The binder covers a mixed surface on the proteasome Rpn11 subunit JAMM motif protein from Halococcus: a largely nonpolar strand, the helices and loops around it, and an acidic C-terminal stretch studded with phenylalanines.

Target sequence: MDASRIPRMGLFGSPTLLGIAAETLDFARSAAAETHPDEYMGLLRSQNASELGLDDAGIVITDVLVIPGTRSNPVSATVKTSLVPNDMRAAGSIHSHPNGVLRPSAADRATFGRGEAHVILGAPYGPDDWRAFDNEGEPRDLEVLDVSLPDDEEFFDFTQADIDEELR

Starting minibinder, 84 residues: MLYTVIIVTKKARMFSKLQRIIMYIFRKTGMKMSTLEVEILDDGTFEVEFETRDERVVRALKRLFRKFYVRQDGNRLYIDLDQQ

Predicted complex (target, then binder):
């Protein structure tokens, strides 16, 4: 342990990525499965851990912005994310491999760009059929966190039951 | 009749929640996620676009999203979640 470091200076550096919300990863796996055999692609959004009621400083990946069926345009997605509004809090990328391979291709590594983490999901999209990578495509740890996420009611005043009723 | 549905917002959290709603509707009506187009436009607008022949989907969206800006022009339904 290096006790000689100045804690305050270390605390003002890059935010620590604490992990990904279990609910978010489950959603992504479900989306990939429903998109199979087409490729699922998305952008990862984070929130400050304090907004989730956690004591630890850092960020948590809480949302996926899904871009189904568009692996053929990875450069366009990269360019457009540079124009994303500040409230995006971009944290990286996610995509699926219908062939089940959990390693990034050279094209994947070129697409990763800047971020905290890049996730690959693989068929059959089970709980262990995923891996996380850094910006260079090297394996990294990404903890799955059992945290509560904000309710949808902030933006929409209807429920799934309301949707069911309107579809009938 | 083939309808085209377009829904937009500049708010990333709202768009994330919108996508969960769209996925639910697709699951309930048998539409495939591979037909959903998603884009971040040059001005930072998040956009979903899809086609459907299911009039229940068009009707449901108009009623559920009525507090937002909703416009139908023939077979095109446009919803802007940032306006009323």
């Amino acid at each position: 342990m290096d006790a000689s470091r100045i804690p305050r200076m270390g605390l003002f550096g890059s935010p620590t990525l604490l992990g990904i919300a279990a609910e978010t990863l489950d959603f992504a796996r479900s989306a990939a499965a429903e998109t199979h055999p087409d490729e699922y692609m998305g952008l990862l959004r984070s929130q400050n851990a304090s907004e989730l009621g956690l004591d630890d400083a850092g960020i948590v990946i809480t949302d996926v912005l899904v871009i189904p069926g568009t692996r053929s345009n990875p450069v366009s997605a990269t360019v457009k994310t540079s124009l994303v509004p500040n409230d995006m809090r971009a944290a990286g990328s996610i995509h699926s491999h219908p062939n089940g391979v959990l390693r990034p291709s050279a094209a994947d590594r070129a697409t990763f760009g800047r971020g905290e983490a890049h996730v690959i999901l693989g068929a059959p999209y089970g709980p262990d059929d995923w891996r996380a990578f850094d910006n260079e495509g090297e394996p990294r740890d990404l903890e799955v966190l059992d945290v509560s996420l904000p309710d949808d009611e902030e933006f929409f005043d209807f429920t799934q039951a309301d949707i069911d009723e309107e579809l009938r | 009749m083939l309808y085209t549905v377009i829904i937009v917002t500049k708010k990333a959290r709202m768009f994330s929640k919108l996508q969960r709603i769209i996925m639910y509707i697709f699951r309930k009506t048998g539409m495939k996620m591979s037909t959903l187009e998603v884009e971040i436009l040059d001005d930072g607008t998040f956009e979903v676009e899809f086609e459907t022949r299911d009039e229940r989907v068009v009707r449901a969206l108009k009623r559920l999203f009525r507090k937002f800006y909703v416009r139908q022009d023939g077979n095109r339904l446009y919803i802007d979640l940032d306006q009323q």

All structures here are computed, and the effect of each mutation is inferred from those models rather than measured. Mutations are always in the binder, and each design is built on and compared with the current lead, initially the starting sequence.

## Design 1

Is the variant with K11→N and K67→R better, worse or the same as the starting design for binding the target?

Prediction: Better. In one binder loop, position 11 trades a glancing contact with target D87 for one with target F155. In another, R67 keeps the hydrogen bond that lysine makes to the backbone of target F155. These small changes do not explain the gain, and neither mutation can be credited alone. Both carry forward into the current lead.

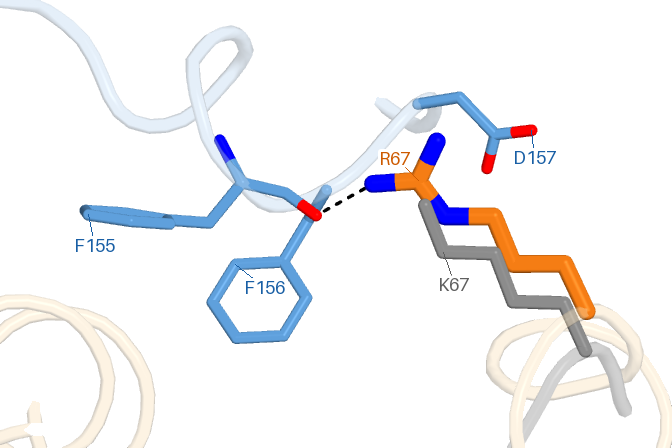
K67→R beside target F155, F156 and D157, with the old side chain gray, the new one orange and target residues blue. In every panel, a dashed line is a polar contact in that particular model; only those that persist from model to model count as bonds in the text.

## Design 2

With R20→Y and F65→V, does the binder hold the target more tightly or more loosely than the current lead does?

Prediction: More loosely. On the binder's first helix, Y20 lies against target F27, A31 and E34 but gives up arginine's salt bridge to target E23. On the second helix, the smaller V65 loses phenylalanine's packing against target F156 and F158. The binder also shifts position. Either loss could contribute, and both mutations are dropped.

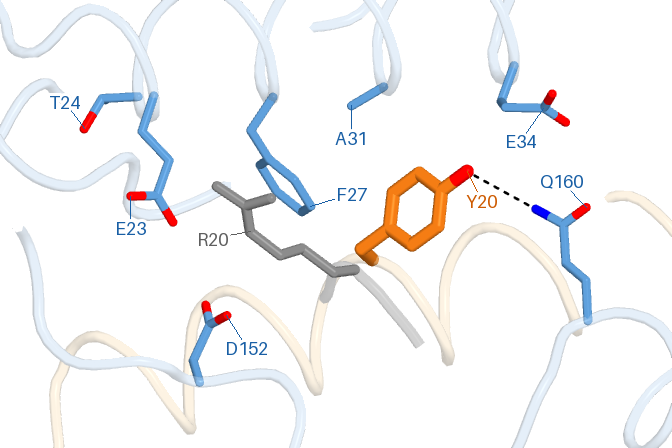
R20→Y with nearby target residues, including E23, F27, A31 and E34.

## Design 3

What happens to binding if I introduce L41→A?

Prediction: Binding stays about the same. Position 41, on the binder's second strand, makes no lasting contact with the target as leucine or alanine, which probably explains why trimming it matters little. The current lead stays.

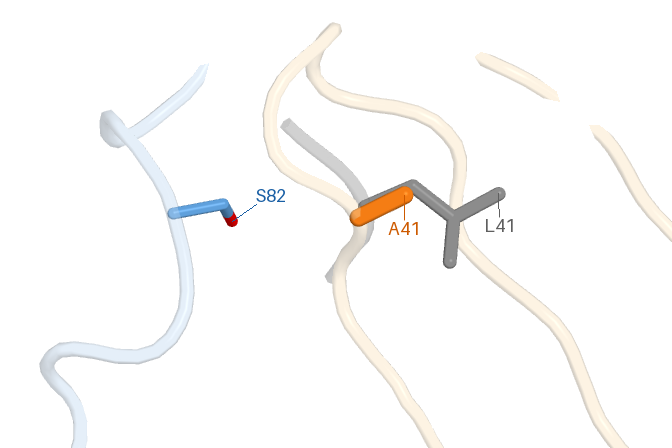
L41→A shown with target S82.

## Design 4

Are Q19→I and L81→V together a help, a hindrance or neither?

Prediction: A major hindrance. Binder Q19, on the first helix, rests against target L65 and V66 and hydrogen-bonds to the V66 backbone. Isoleucine's side chain cannot make that bond and only grazes V66. Shortening binder loop residue L81 also weakens its contact with target F156, and the binder shifts. Both losses are plausible causes, and the pair is discarded.

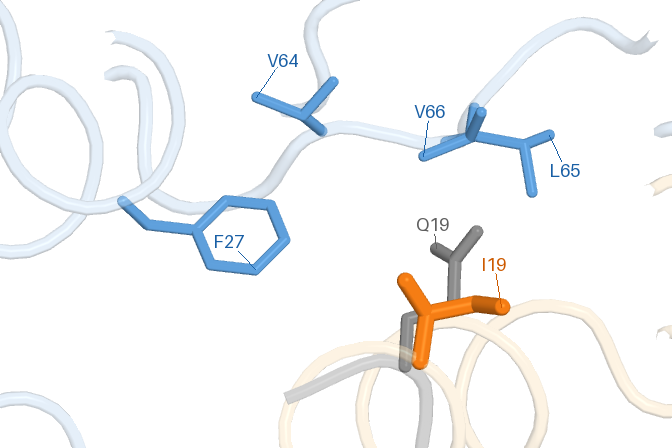
Q19→I beside target F27, V64, L65 and V66.

## Design 5

If I introduce M33→R and E37→Q, does binding go down?

Prediction: Yes, it drops sharply. Binder loop residue M33 lies against target E34, whereas arginine only brushes target P68. Binder strand position 37 has no stable contact before or after. Elsewhere, binder R13 loses its contacts with target R45 and E154, so the harm may be partly indirect. Neither mutation is kept.

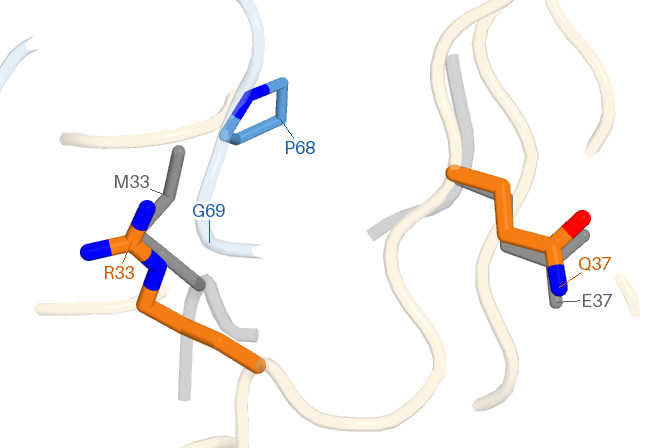
M33→R and E37→Q near target P68 and G69, with the old binder overlaid on the new pose.

## Design 6

Does the variant with S34→L and V57→I bind better, worse or the same as the current lead?

Prediction: Worse. Binder loop residue S34 hydrogen-bonds to target D38, while leucine, lacking a hydroxyl, merely skims that area. Position 57 on the second helix has only marginal contact with target L167 either way. The lost hydrogen bond is a plausible cause, though it is not tested alone. The lead is unchanged.

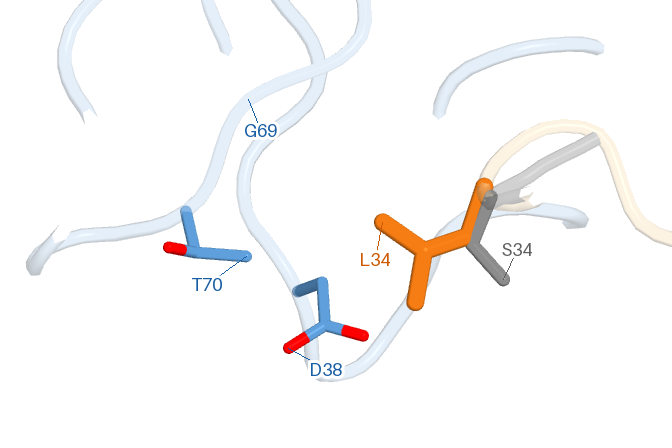
S34→L beside target D38, G69 and T70.

## Design 7

Does L41→N make binding tighter or looser?

Prediction: Neither; it binds about as well. Asparagine just reaches target L83, where leucine has no regular partner. As with alanine, this strand position seems to contribute little to the interface. The lead keeps L41.

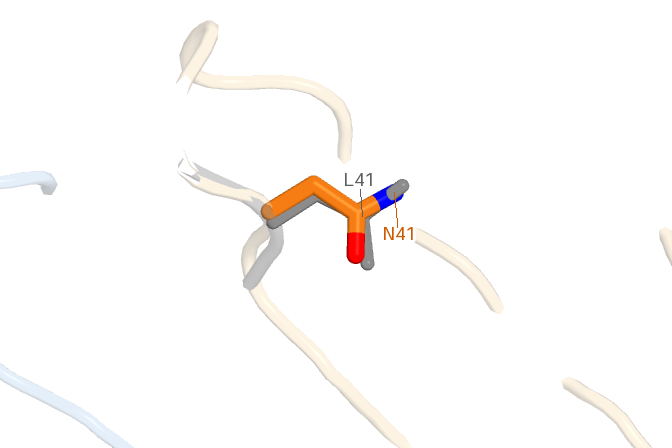
L41→N, with no target residue near enough to be drawn.

## Design 8

What is the verdict on L18→F with F65→D: help, hindrance or neither?

Prediction: A large hindrance. On the first helix, F18 makes fuller contact with target F156 than leucine does, but binder D65 loses the packing against target F156 and F158. A carboxylate is a poor match for aromatic rings in an acidic stretch. Both designs that remove F65 suffer, suggesting that its ring matters, although each has a second mutation. This pair is dropped.

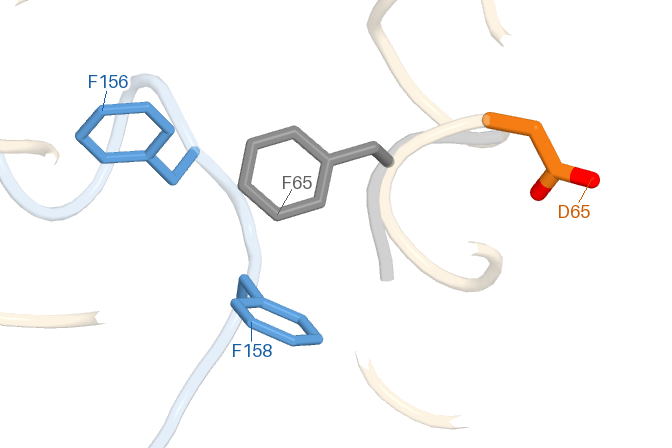
F65→D shown with target F156 and F158.

## Design 9

Suppose I introduce K17→F and D42→E. What happens to binding?

Prediction: Binding decreases. On the first helix, K17 lays its chain against target F155 and F156 and pairs its charge with target D152. Phenylalanine preserves the packing but cannot form the salt bridge, which may explain the decline. Binder loop position 42 loses only a faint contact with target L83. Neither mutation carries forward.

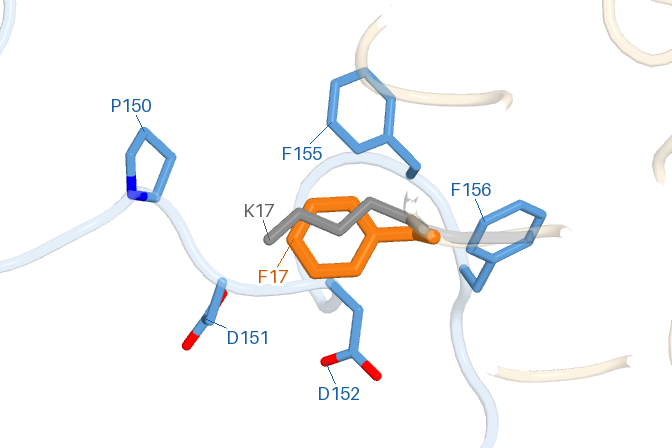
K17→F among target residues including D151, D152, F155 and F156.

## Design 10

Does binding go down with R20→K?

Prediction: No, it holds steady. Lysine reproduces arginine's salt bridge to target E23 and its contact with target F27, so either long, positive side chain appears to suit this helix position. The current lead keeps R20.

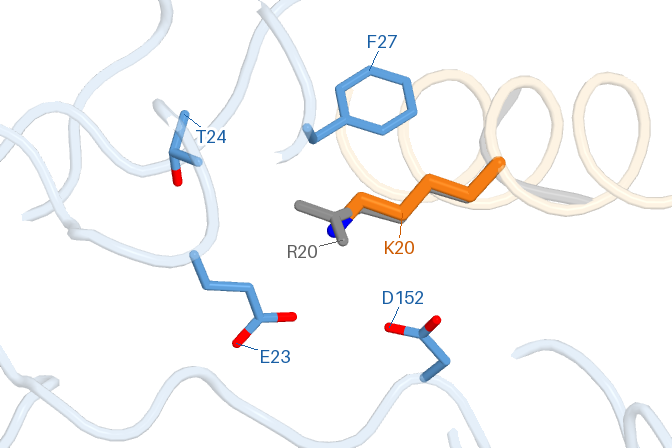
R20→K beside target E23, T24, F27 and D152.

## Design 11

Is M14→K combined with R20→K better, worse or the same for binding?

Prediction: About the same. On the first helix, K14 retains methionine's contact with target F155 but not with F156. Binder K20 still meets target F27, this time without the bridge to target E23. New contacts elsewhere, including a salt bridge from binder R67 to target D157, may compensate. The lead stays as it is.

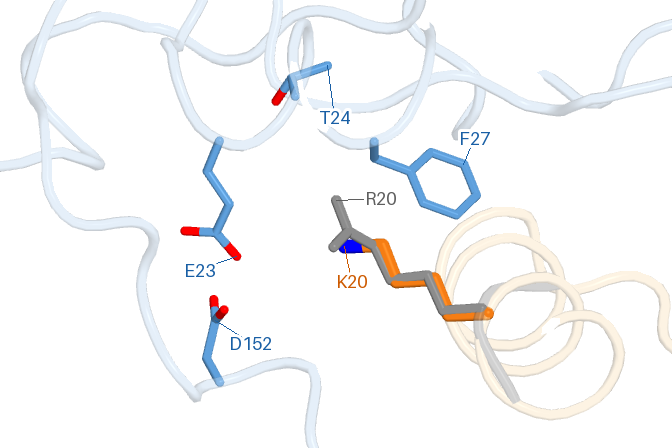
R20→K in the paired design, with target E23, T24, F27 and D152.

## Design 12

Does the R13→F variant bind more tightly or more loosely than the current lead?

Prediction: More loosely. R13, on the first helix, sits near the like charge of target R45 but also forms a salt bridge with target E154. Phenylalanine keeps the packing against target R45 and F155 while removing both charge interactions. The attraction seems to be worth more than relief from the repulsion, and R13 stays.

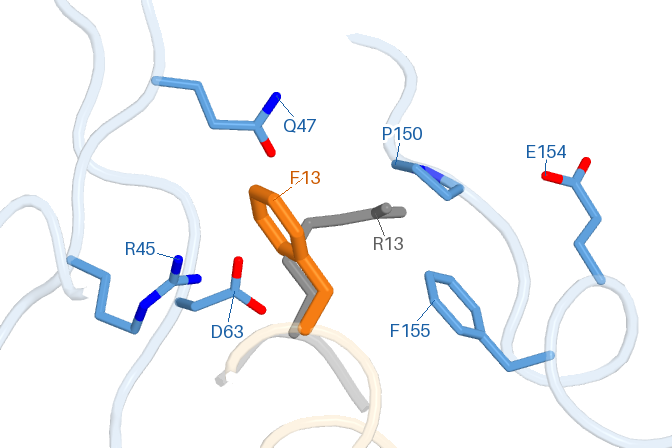
R13→F with target residues including R45, E154 and F155.

## Design 13

What does introducing S16→I do to binding?

Prediction: Binding increases. Serine at this first-helix position contacts only target D63, with which it forms a hydrogen bond. Isoleucine gives up the bond but nestles against target R45, D63, V64, L65 and M88. The larger nonpolar side chain probably fills space that serine leaves open, burying enough surface to repay the lost bond. S16→I joins the current lead.

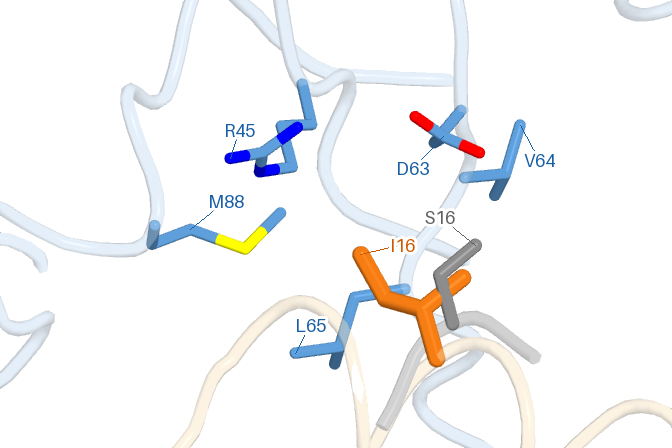
S16→I among target R45, D63, V64, L65 and M88.

## Design 14

Do K17→Q and M33→P help binding, hinder it or do neither?

Prediction: They hinder it greatly. Neutral Q17 keeps contact with target F156 but loses target F155 and the salt bridge to target D152. In the binder loop, proline rests on target A31, replacing methionine's light contacts with target T35, V66 and P68. Proline also restricts the backbone, which might add to the cost of the lost charge. Both mutations are discarded.

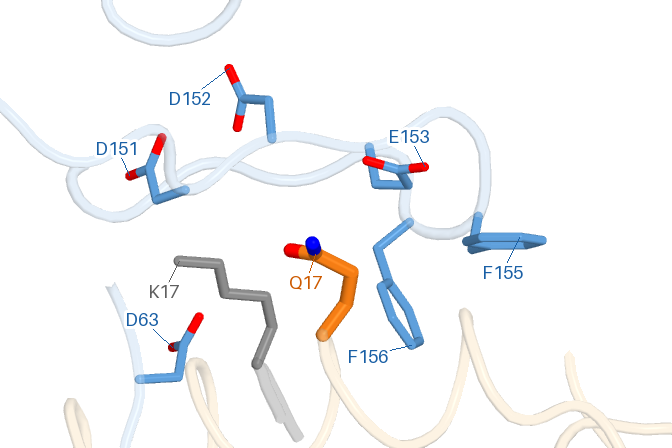
K17→Q with target residues including D152, F155 and F156.

## Design 15

If I make I21→V and V48→A, does binding fall?

Prediction: No, it stays roughly level. Although smaller, V21 on the first helix still reaches target F156 and F158, which probably explains the tolerance. Position 48 on the binder's third strand has no persistent target contact in either form. The lead is retained.

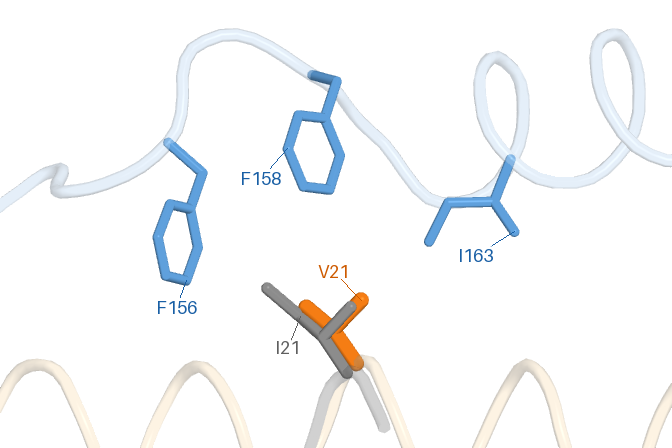
I21→V beside target F156, F158 and I163.

## Design 16

How does K17→Q with I21→V compare with the current lead: better, worse or the same?

Prediction: Worse. Binder V21 again preserves its packing, while Q17 again loses target D152 and F155. Since valine is tolerated in the previous design, K17→Q is the likelier cause. That fits the decline in the design containing K17→F, which also removes the charge. Neither mutation is adopted.

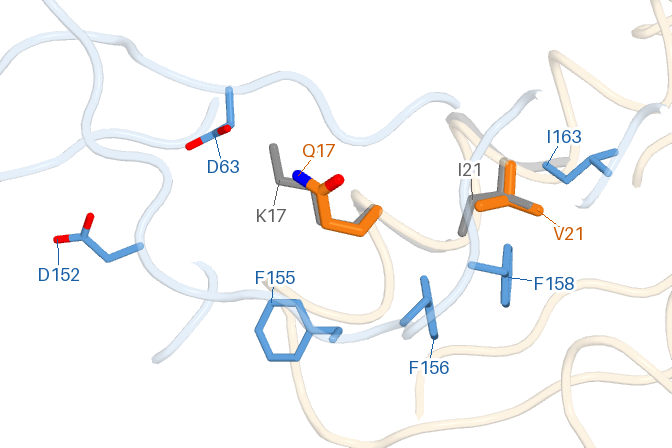
K17→Q and I21→V with target residues including D152, F155, F156 and F158.

## Design 17

Is binding tighter or looser with A12→E and R20→K?

Prediction: Neither; it is much the same. On the first helix, E12 gains a salt bridge to target R45 but gives up alanine's contacts with target D87 and M88. Binder R13 and I16 also lose touch with target R45, so gains and losses may cancel. Binder position 20 meets target F27 either way. The lead stands.

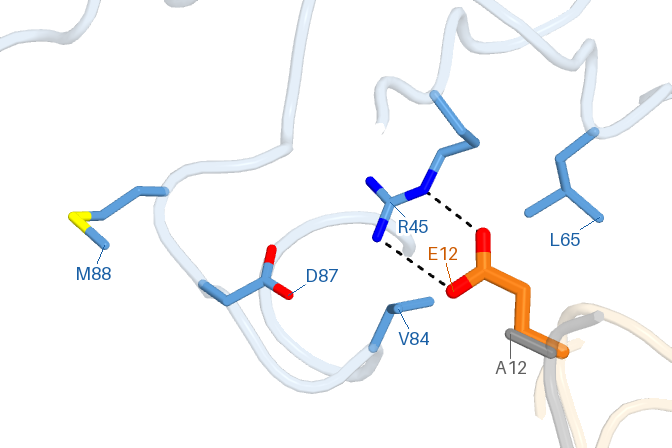
A12→E beside target R45, L65, V84, D87 and M88.

## What does this target want from a binder?

The best overall is design 13, which carries K11→N, S16→I and K67→R. It is predicted to bind far better than the start, with a confidently modelled interface.

Final sequence: MLYTVIIVTKNARMFIKLQRIIMYIFRKTGMKMSTLEVEILDDGTFEVEFETRDERVVRALKRLFRRFYVRQDGNRLYIDLDQQ

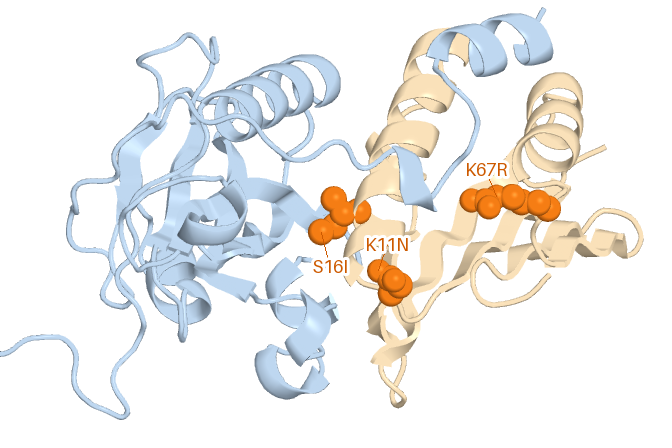
The whole final complex, with the target pale blue, the binder pale orange and side chains that differ from the start as orange spheres.

The predictions favor a first helix that combines nonpolar packing with well-placed polar groups. The clearest gain comes from isoleucine at binder position 16, against the target strand around L65. Positive side chains are favored at binder positions 13 and 17, opposite target E154 and D152, while position 20 accepts arginine or lysine.

Evidence from paired mutations is less certain, but it favors keeping binder Q19 and S34 for their hydrogen bonds to the target's V66 backbone and D38. It also favors nonpolar cover for target F156 and F158, supplied by binder F65, L81 and either isoleucine or valine at 21.

The changes to avoid, on these predictions, are removing the charge at binder position 13 or 17, swapping Q19 or S34 for a nonpolar residue, and making position 65 small or acidic. Arginine and proline at binder position 33 are also suspect, while changing position 41, at the fringe of the interface, offers little.